Single-residue edits to a minibinder against a cyclic diguanosine monophosphate-binding protein

The target was a cyclic diguanosine monophosphate-binding protein from a Gammaproteobacteria bacterium, and the binder was a helical minibinder of 63 residues.

Target sequence: MNSSNDTPERRRFTRVPFAARVILSNNTGIWHGDLMDISLRGLLMSRPKNWDGIINSECRVEISLERGGPSINVNGQIAHADEQMFGLRFEQIDVQSATHLRKLIALNLGDEYLLERELAELIKAHLTT

Starting binder sequence: QSLKEEIKQQYKYVMKNKKSKKHKKIVKKVVKKTEKKIKKVDKKEKKKLNMLLLYMYALLVPN

The site on the target comprised helical residues V95, A98, T99, R102, E116, L119, A120, L122, I123, H126 and L127, strand residues F90, E91 and Q92, and loop residues L40, R41, E58, I93 and T129. All structures and changes in binding were predicted by computation, and none was measured. Each mutant was made from, and compared with, the best design so far, called the incumbent.

1. Y55W enlarged an aromatic side chain in helix 3 of the binder. The starting design could not be placed reliably on the target, so the partners of Y55 were unknown. The mutant ranked worse and was dropped. Its placement was also uncertain, leaving no contacts to explain the result.

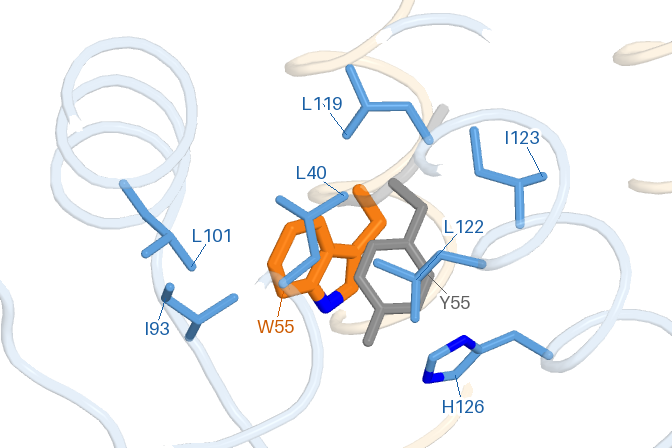
Y55W with target residues L40, I93, L101, L119, L122, I123 and H126, showing the old side chain in gray, the new one in orange and the target's residues in blue. Here and below, any dashes link polar atoms that lie close in one sampled model; the text follows the consensus of the predictions, so the two can differ.

2. K4H exchanged a lysine in helix 1, likewise without assignable contacts, for a shorter, mostly neutral histidine. Predicted affinity was lower, and the starting design remained the incumbent. No dependable binding mode emerged to suggest a cause.

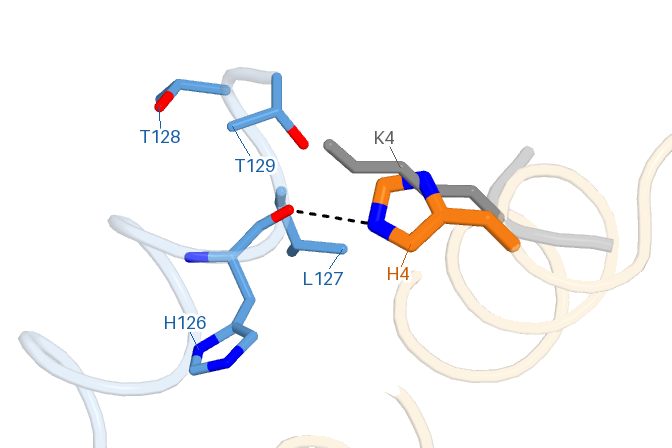
K4H with target residues H126, L127, T128 and T129.

3. A58L put a larger hydrophobic side chain in helix 3, where the alanine had no known partners. The mutant was predicted to bind more tightly and became the incumbent. The complex was now well defined: L58 lay against target A98, R102 and L119, and its backbone formed a hydrogen bond with R102. Leucine probably anchored the helix by filling a space that alanine was too short to reach.

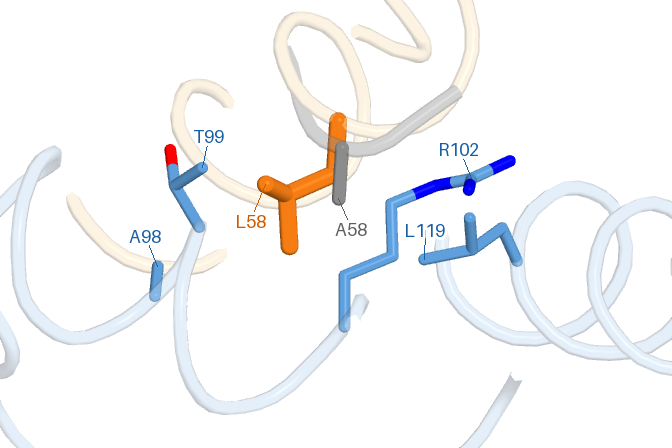
A58L with target residues A98, T99, R102 and L119.

4. K4W replaced a lysine that, in the new incumbent, touched target L127 and hydrogen-bonded to the backbone of H126. This mutant ranked far worse and was discarded. It no longer had a reliable position on the target, possibly because the bulky indole was hard to accommodate beside the target's C-terminus.

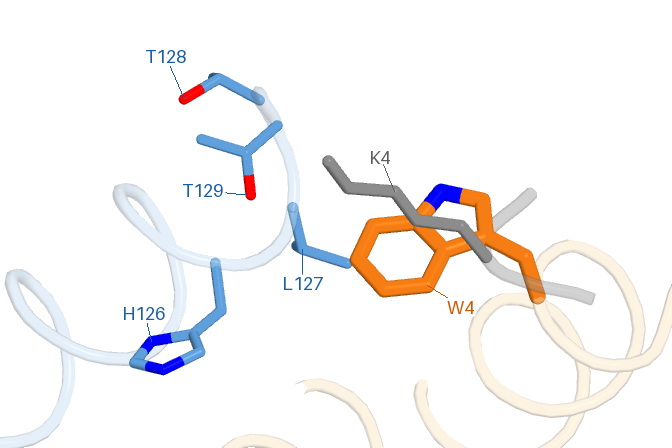
K4W beside target residues H126 through T129.

5. L59Y substituted tyrosine for a helix 3 leucine resting on target E116, L119, A120 and I123. The edit was predicted to improve binding and was carried forward. Tyrosine met the same residues, so the gain may have come from its broad ring covering that helical surface more fully.

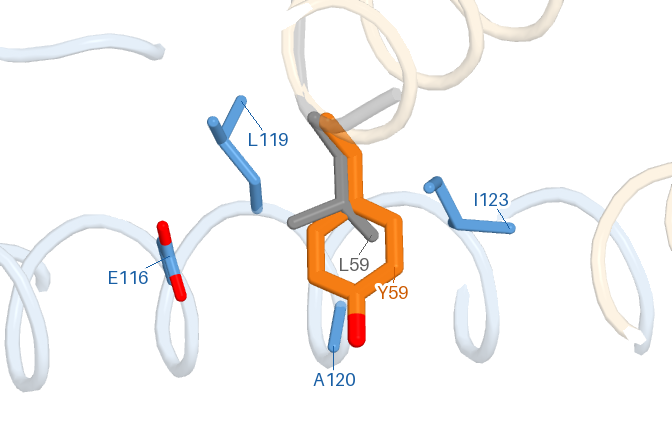
L59Y with target residues E116, L119, A120 and I123.

6. K4F introduced a phenyl ring where the lysine contacted target L127 and hydrogen-bonded to the backbones of H126 and T129. Predicted affinity was essentially unchanged, and K4 stayed. F4 kept only the L127 contact, while binder N50 gained a hydrogen bond to the backbone of target I93. The lysine's hydrogen bonds therefore seemed dispensable, or at least open to compensation.

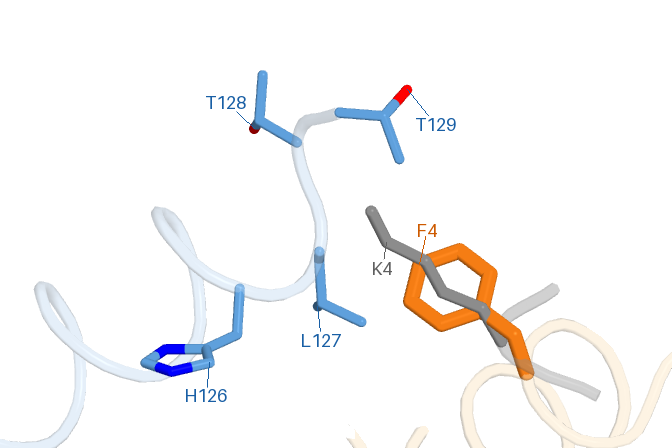
K4F beside target residues H126 through T129.

7. L52T placed a small polar residue in helix 3, where leucine had nestled against target I123, H126 and L127. The mutant was expected to be a far weaker binder and was rejected. Its placement became uncertain. Threonine offers less nonpolar surface and, being beta-branched, suits a helix poorly; either property could have contributed.

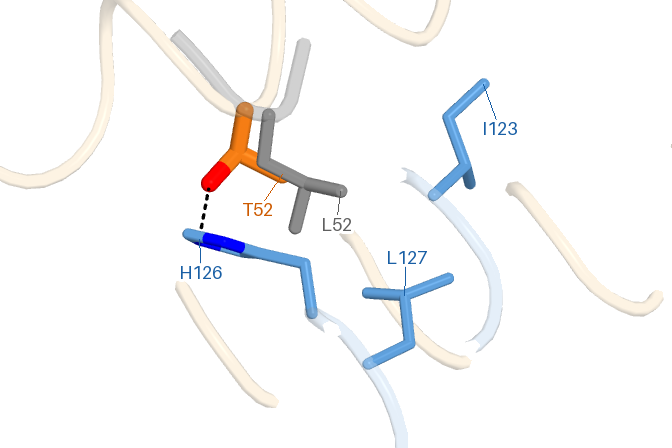
L52T with target residues I123, H126 and L127.

8. L58D put a negative charge in place of the leucine that touched target A98, R102 and L119. Predicted affinity was much lower, so L58 was retained. The mutant had no well-defined binding mode. Although the positive R102 was nearby, the cost of stripping water from a short carboxylate in a largely nonpolar spot probably outweighed any attraction.

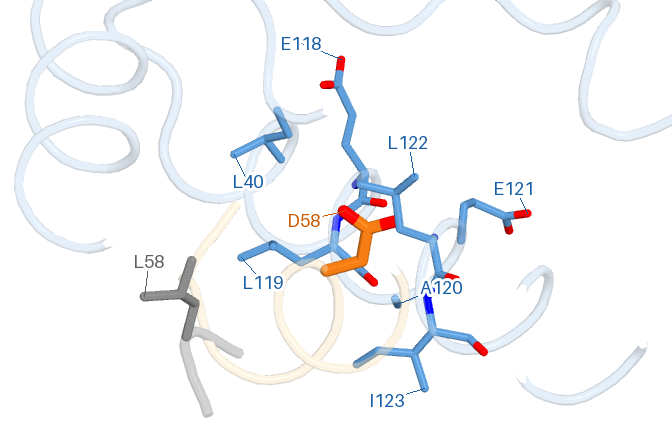
L58D laid onto the earlier design's pose, with target residues L40 and E118 through I123.

9. M51L exchanged a flexible helix 3 methionine, which lay along target F90, E91, Q92 and I93, for a branched leucine. The mutant was predicted to bind more weakly and was set aside. L51 reached only E91, suggesting that this stretch of the target called for methionine's length and flexibility as well as its hydrophobicity.

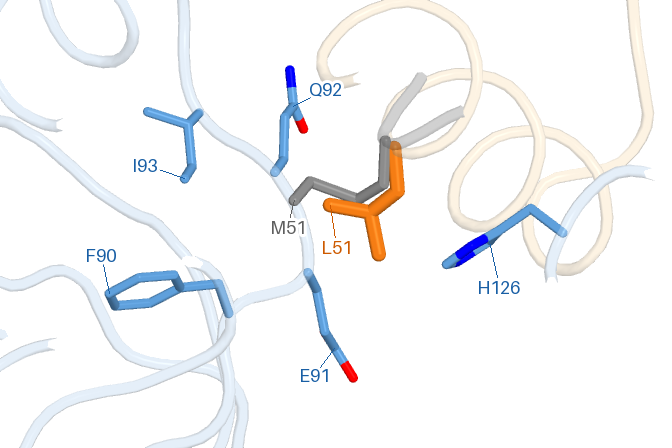
M51L with target residues F90, E91, Q92, I93 and H126.

10. K48E reversed the charge of a helix 3 lysine that only grazed target H126. The mutant ranked about level with the incumbent and was not adopted. E48 made marginal contact with target H126 and T129, so charge apparently mattered little while the side chain was so loosely engaged.

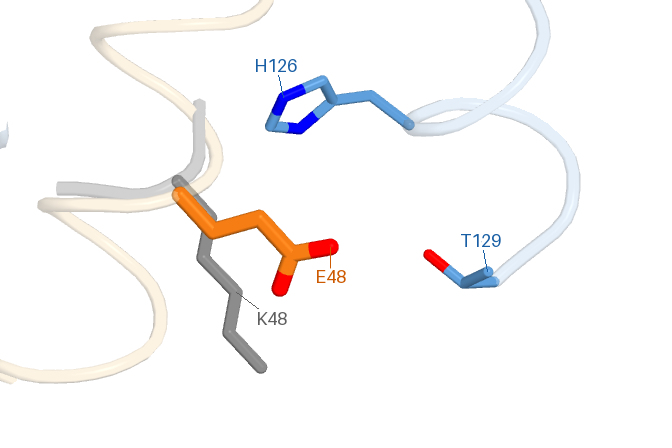
K48E with target residues H126 and T129.

11. L58Q brought a neutral amide to the position where leucine met target A98, R102 and L119. The edit was predicted to impair binding and was not kept. Q58 preserved those contacts and the backbone hydrogen bond to R102, and added a hydrogen bond to target T99; binder N50 also bonded to the backbone of target I93. The added bonds apparently did not repay the loss of hydrophobic burial, although glutamine was tolerated better than aspartate.

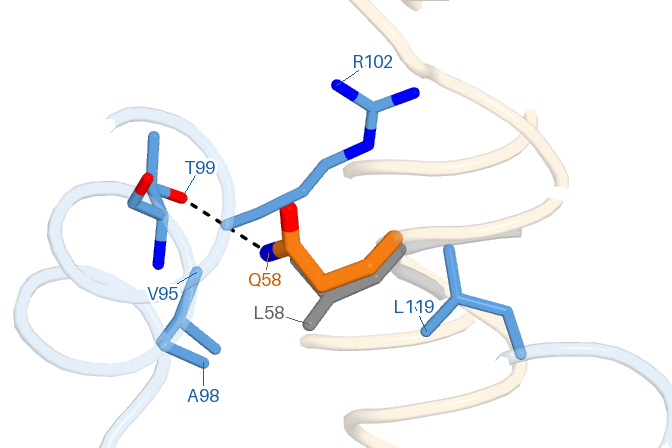
L58Q with target residues V95, A98, T99, R102 and L119.

12. K48N swapped the lysine that skimmed target H126 for a shorter, neutral asparagine. Predicted affinity was higher, making this mutant the incumbent. N48 sat against target H126 and T129 and hydrogen-bonded to both the side chain and the backbone of H126, while binder K4 lost its bond to that backbone. The short amide probably offered a hydrogen-bonding geometry that lysine and glutamate had not.

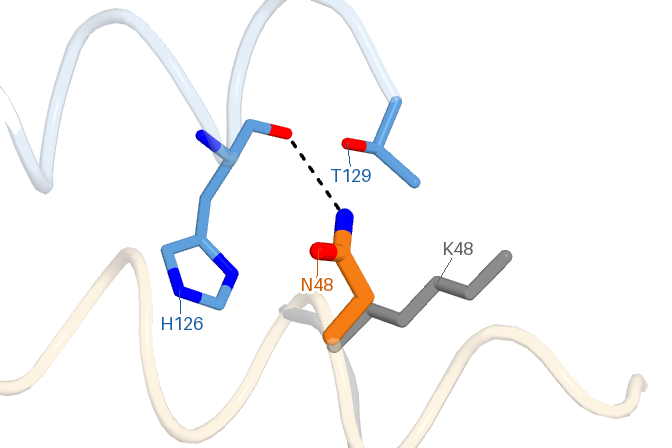
K48N with target residues H126 and T129.

13. V14L lengthened a helix 1 side chain that had no persistent contact with the target. The mutant ranked better, and the edit was kept. L14 made no lasting contact either, so the interface did not explain the gain. Leucine may have improved the binder's internal packing or helix stability.

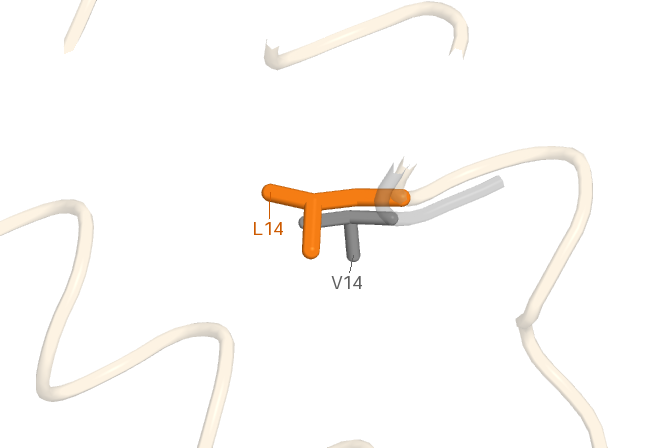
V14L, with no target residue near enough to be drawn.

14. Y55L removed a tyrosine that, in the incumbent, lay among target L40, L119, L122 and H126 and hydrogen-bonded to the backbone of L40. The mutant was predicted to bind far more weakly, and Y55 stayed. L55 touched target L122, I123 and H126 but no longer reached L40 or L119. Binder M51 gained contact with target H126, and binder K47 stopped packing against target E91. Tyrosine's reach and hydroxyl probably helped seat the helix, a reading consistent with the earlier result for tryptophan.

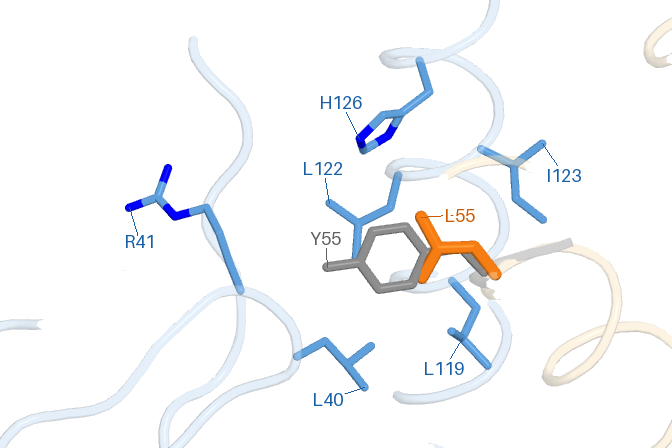
Y55L with target residues L40, R41, L119, L122, I123 and H126.

15. L54A trimmed a helix 3 leucine that contacted target I93, V95 and A98. The mutant was expected to be a stronger binder and replaced the incumbent. A54 only brushed I93, but packing was gained between binder N50 and target Q92, and between binder N48 and target H126. The backbone of binder P62 lost a hydrogen bond to target R102. Despite its contacts, the leucine may have kept neighboring residues from settling onto the target.

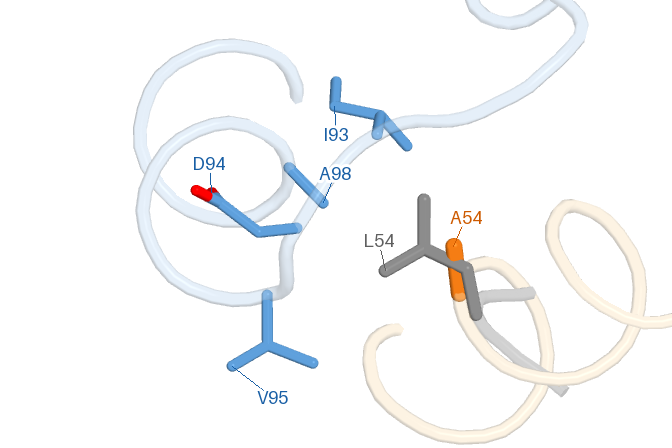
L54A with target residues I93, D94, V95 and A98.

16. M56I put a branched side chain in place of a helix 3 methionine touching target I123. Predicted binding was about the same, and the incumbent stood. I56 also touched I123, and the backbone of binder P62 regained its hydrogen bond to target R102. Either hydrophobic residue appeared adequate here.

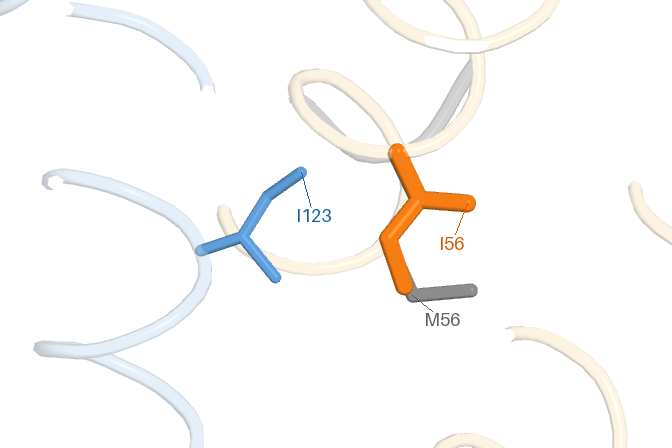
M56I with target residue I123.

17. E35K reversed a charge in helix 2, where the glutamate made glancing contact with target V95. The ranking hardly moved, and the edit was not carried forward. K35 had no consistent partner on the target, which suggested a position too peripheral for its charge to matter much.

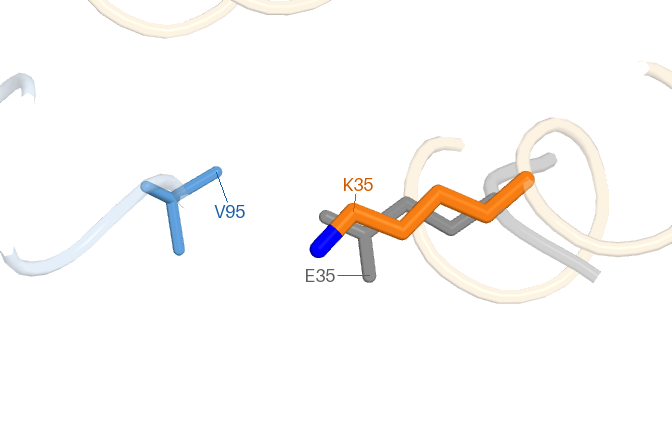
E35K with target residue V95.

The best design overall was mutant 15, which carried V14L, K48N, L54A, A58L and L59Y. It ranked far better than the starting design, and its interface was predicted with confidence.

Final binder sequence: QSLKEEIKQQYKYLMKNKKSKKHKKIVKKVVKKTEKKIKKVDKKEKKNLNMLLAYMYLYLVPN

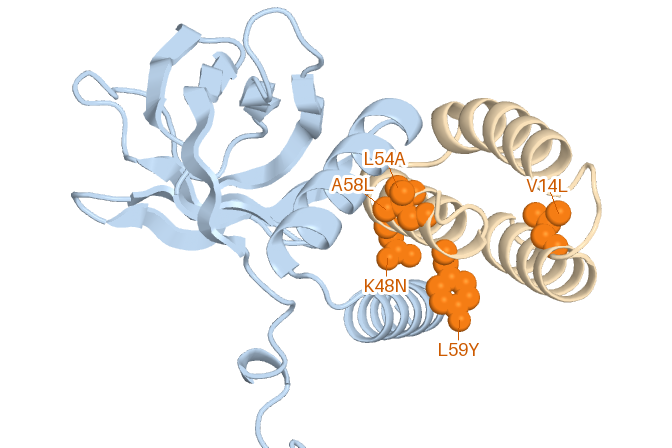
The whole final complex, with the target in pale blue, the binder in pale orange and the side chains that differ from the start as orange spheres.

The predictions favored an interface carried by a largely hydrophobic face of binder helix 3. They preferred leucine at 58 against target A98, R102 and L119; leucine at 52 against target I123, H126 and L127; and methionine at 51 along target F90 to I93. Tyrosine was favored at 55, where it reached the backbone of target L40, and at 59, over the target helix from E116 to I123. Around this core, the binder did best with a short amide at 48 to hydrogen-bond with target H126, a small alanine at 54, and leucine at 14, away from the interface. Binder K47 formed salt bridges with target E58 and E91, but its contribution was not tested.

The predictions disfavored polar or charged replacements at binder positions 52 and 58, leucine at 51, leucine or tryptophan at 55, and histidine or tryptophan at 4. Charge reversals at 35 and 48, phenylalanine at 4 and isoleucine at 56 made little difference. Overall, predicted affinity appeared to depend more on how well each side chain suited its surroundings than on simply adding contacts.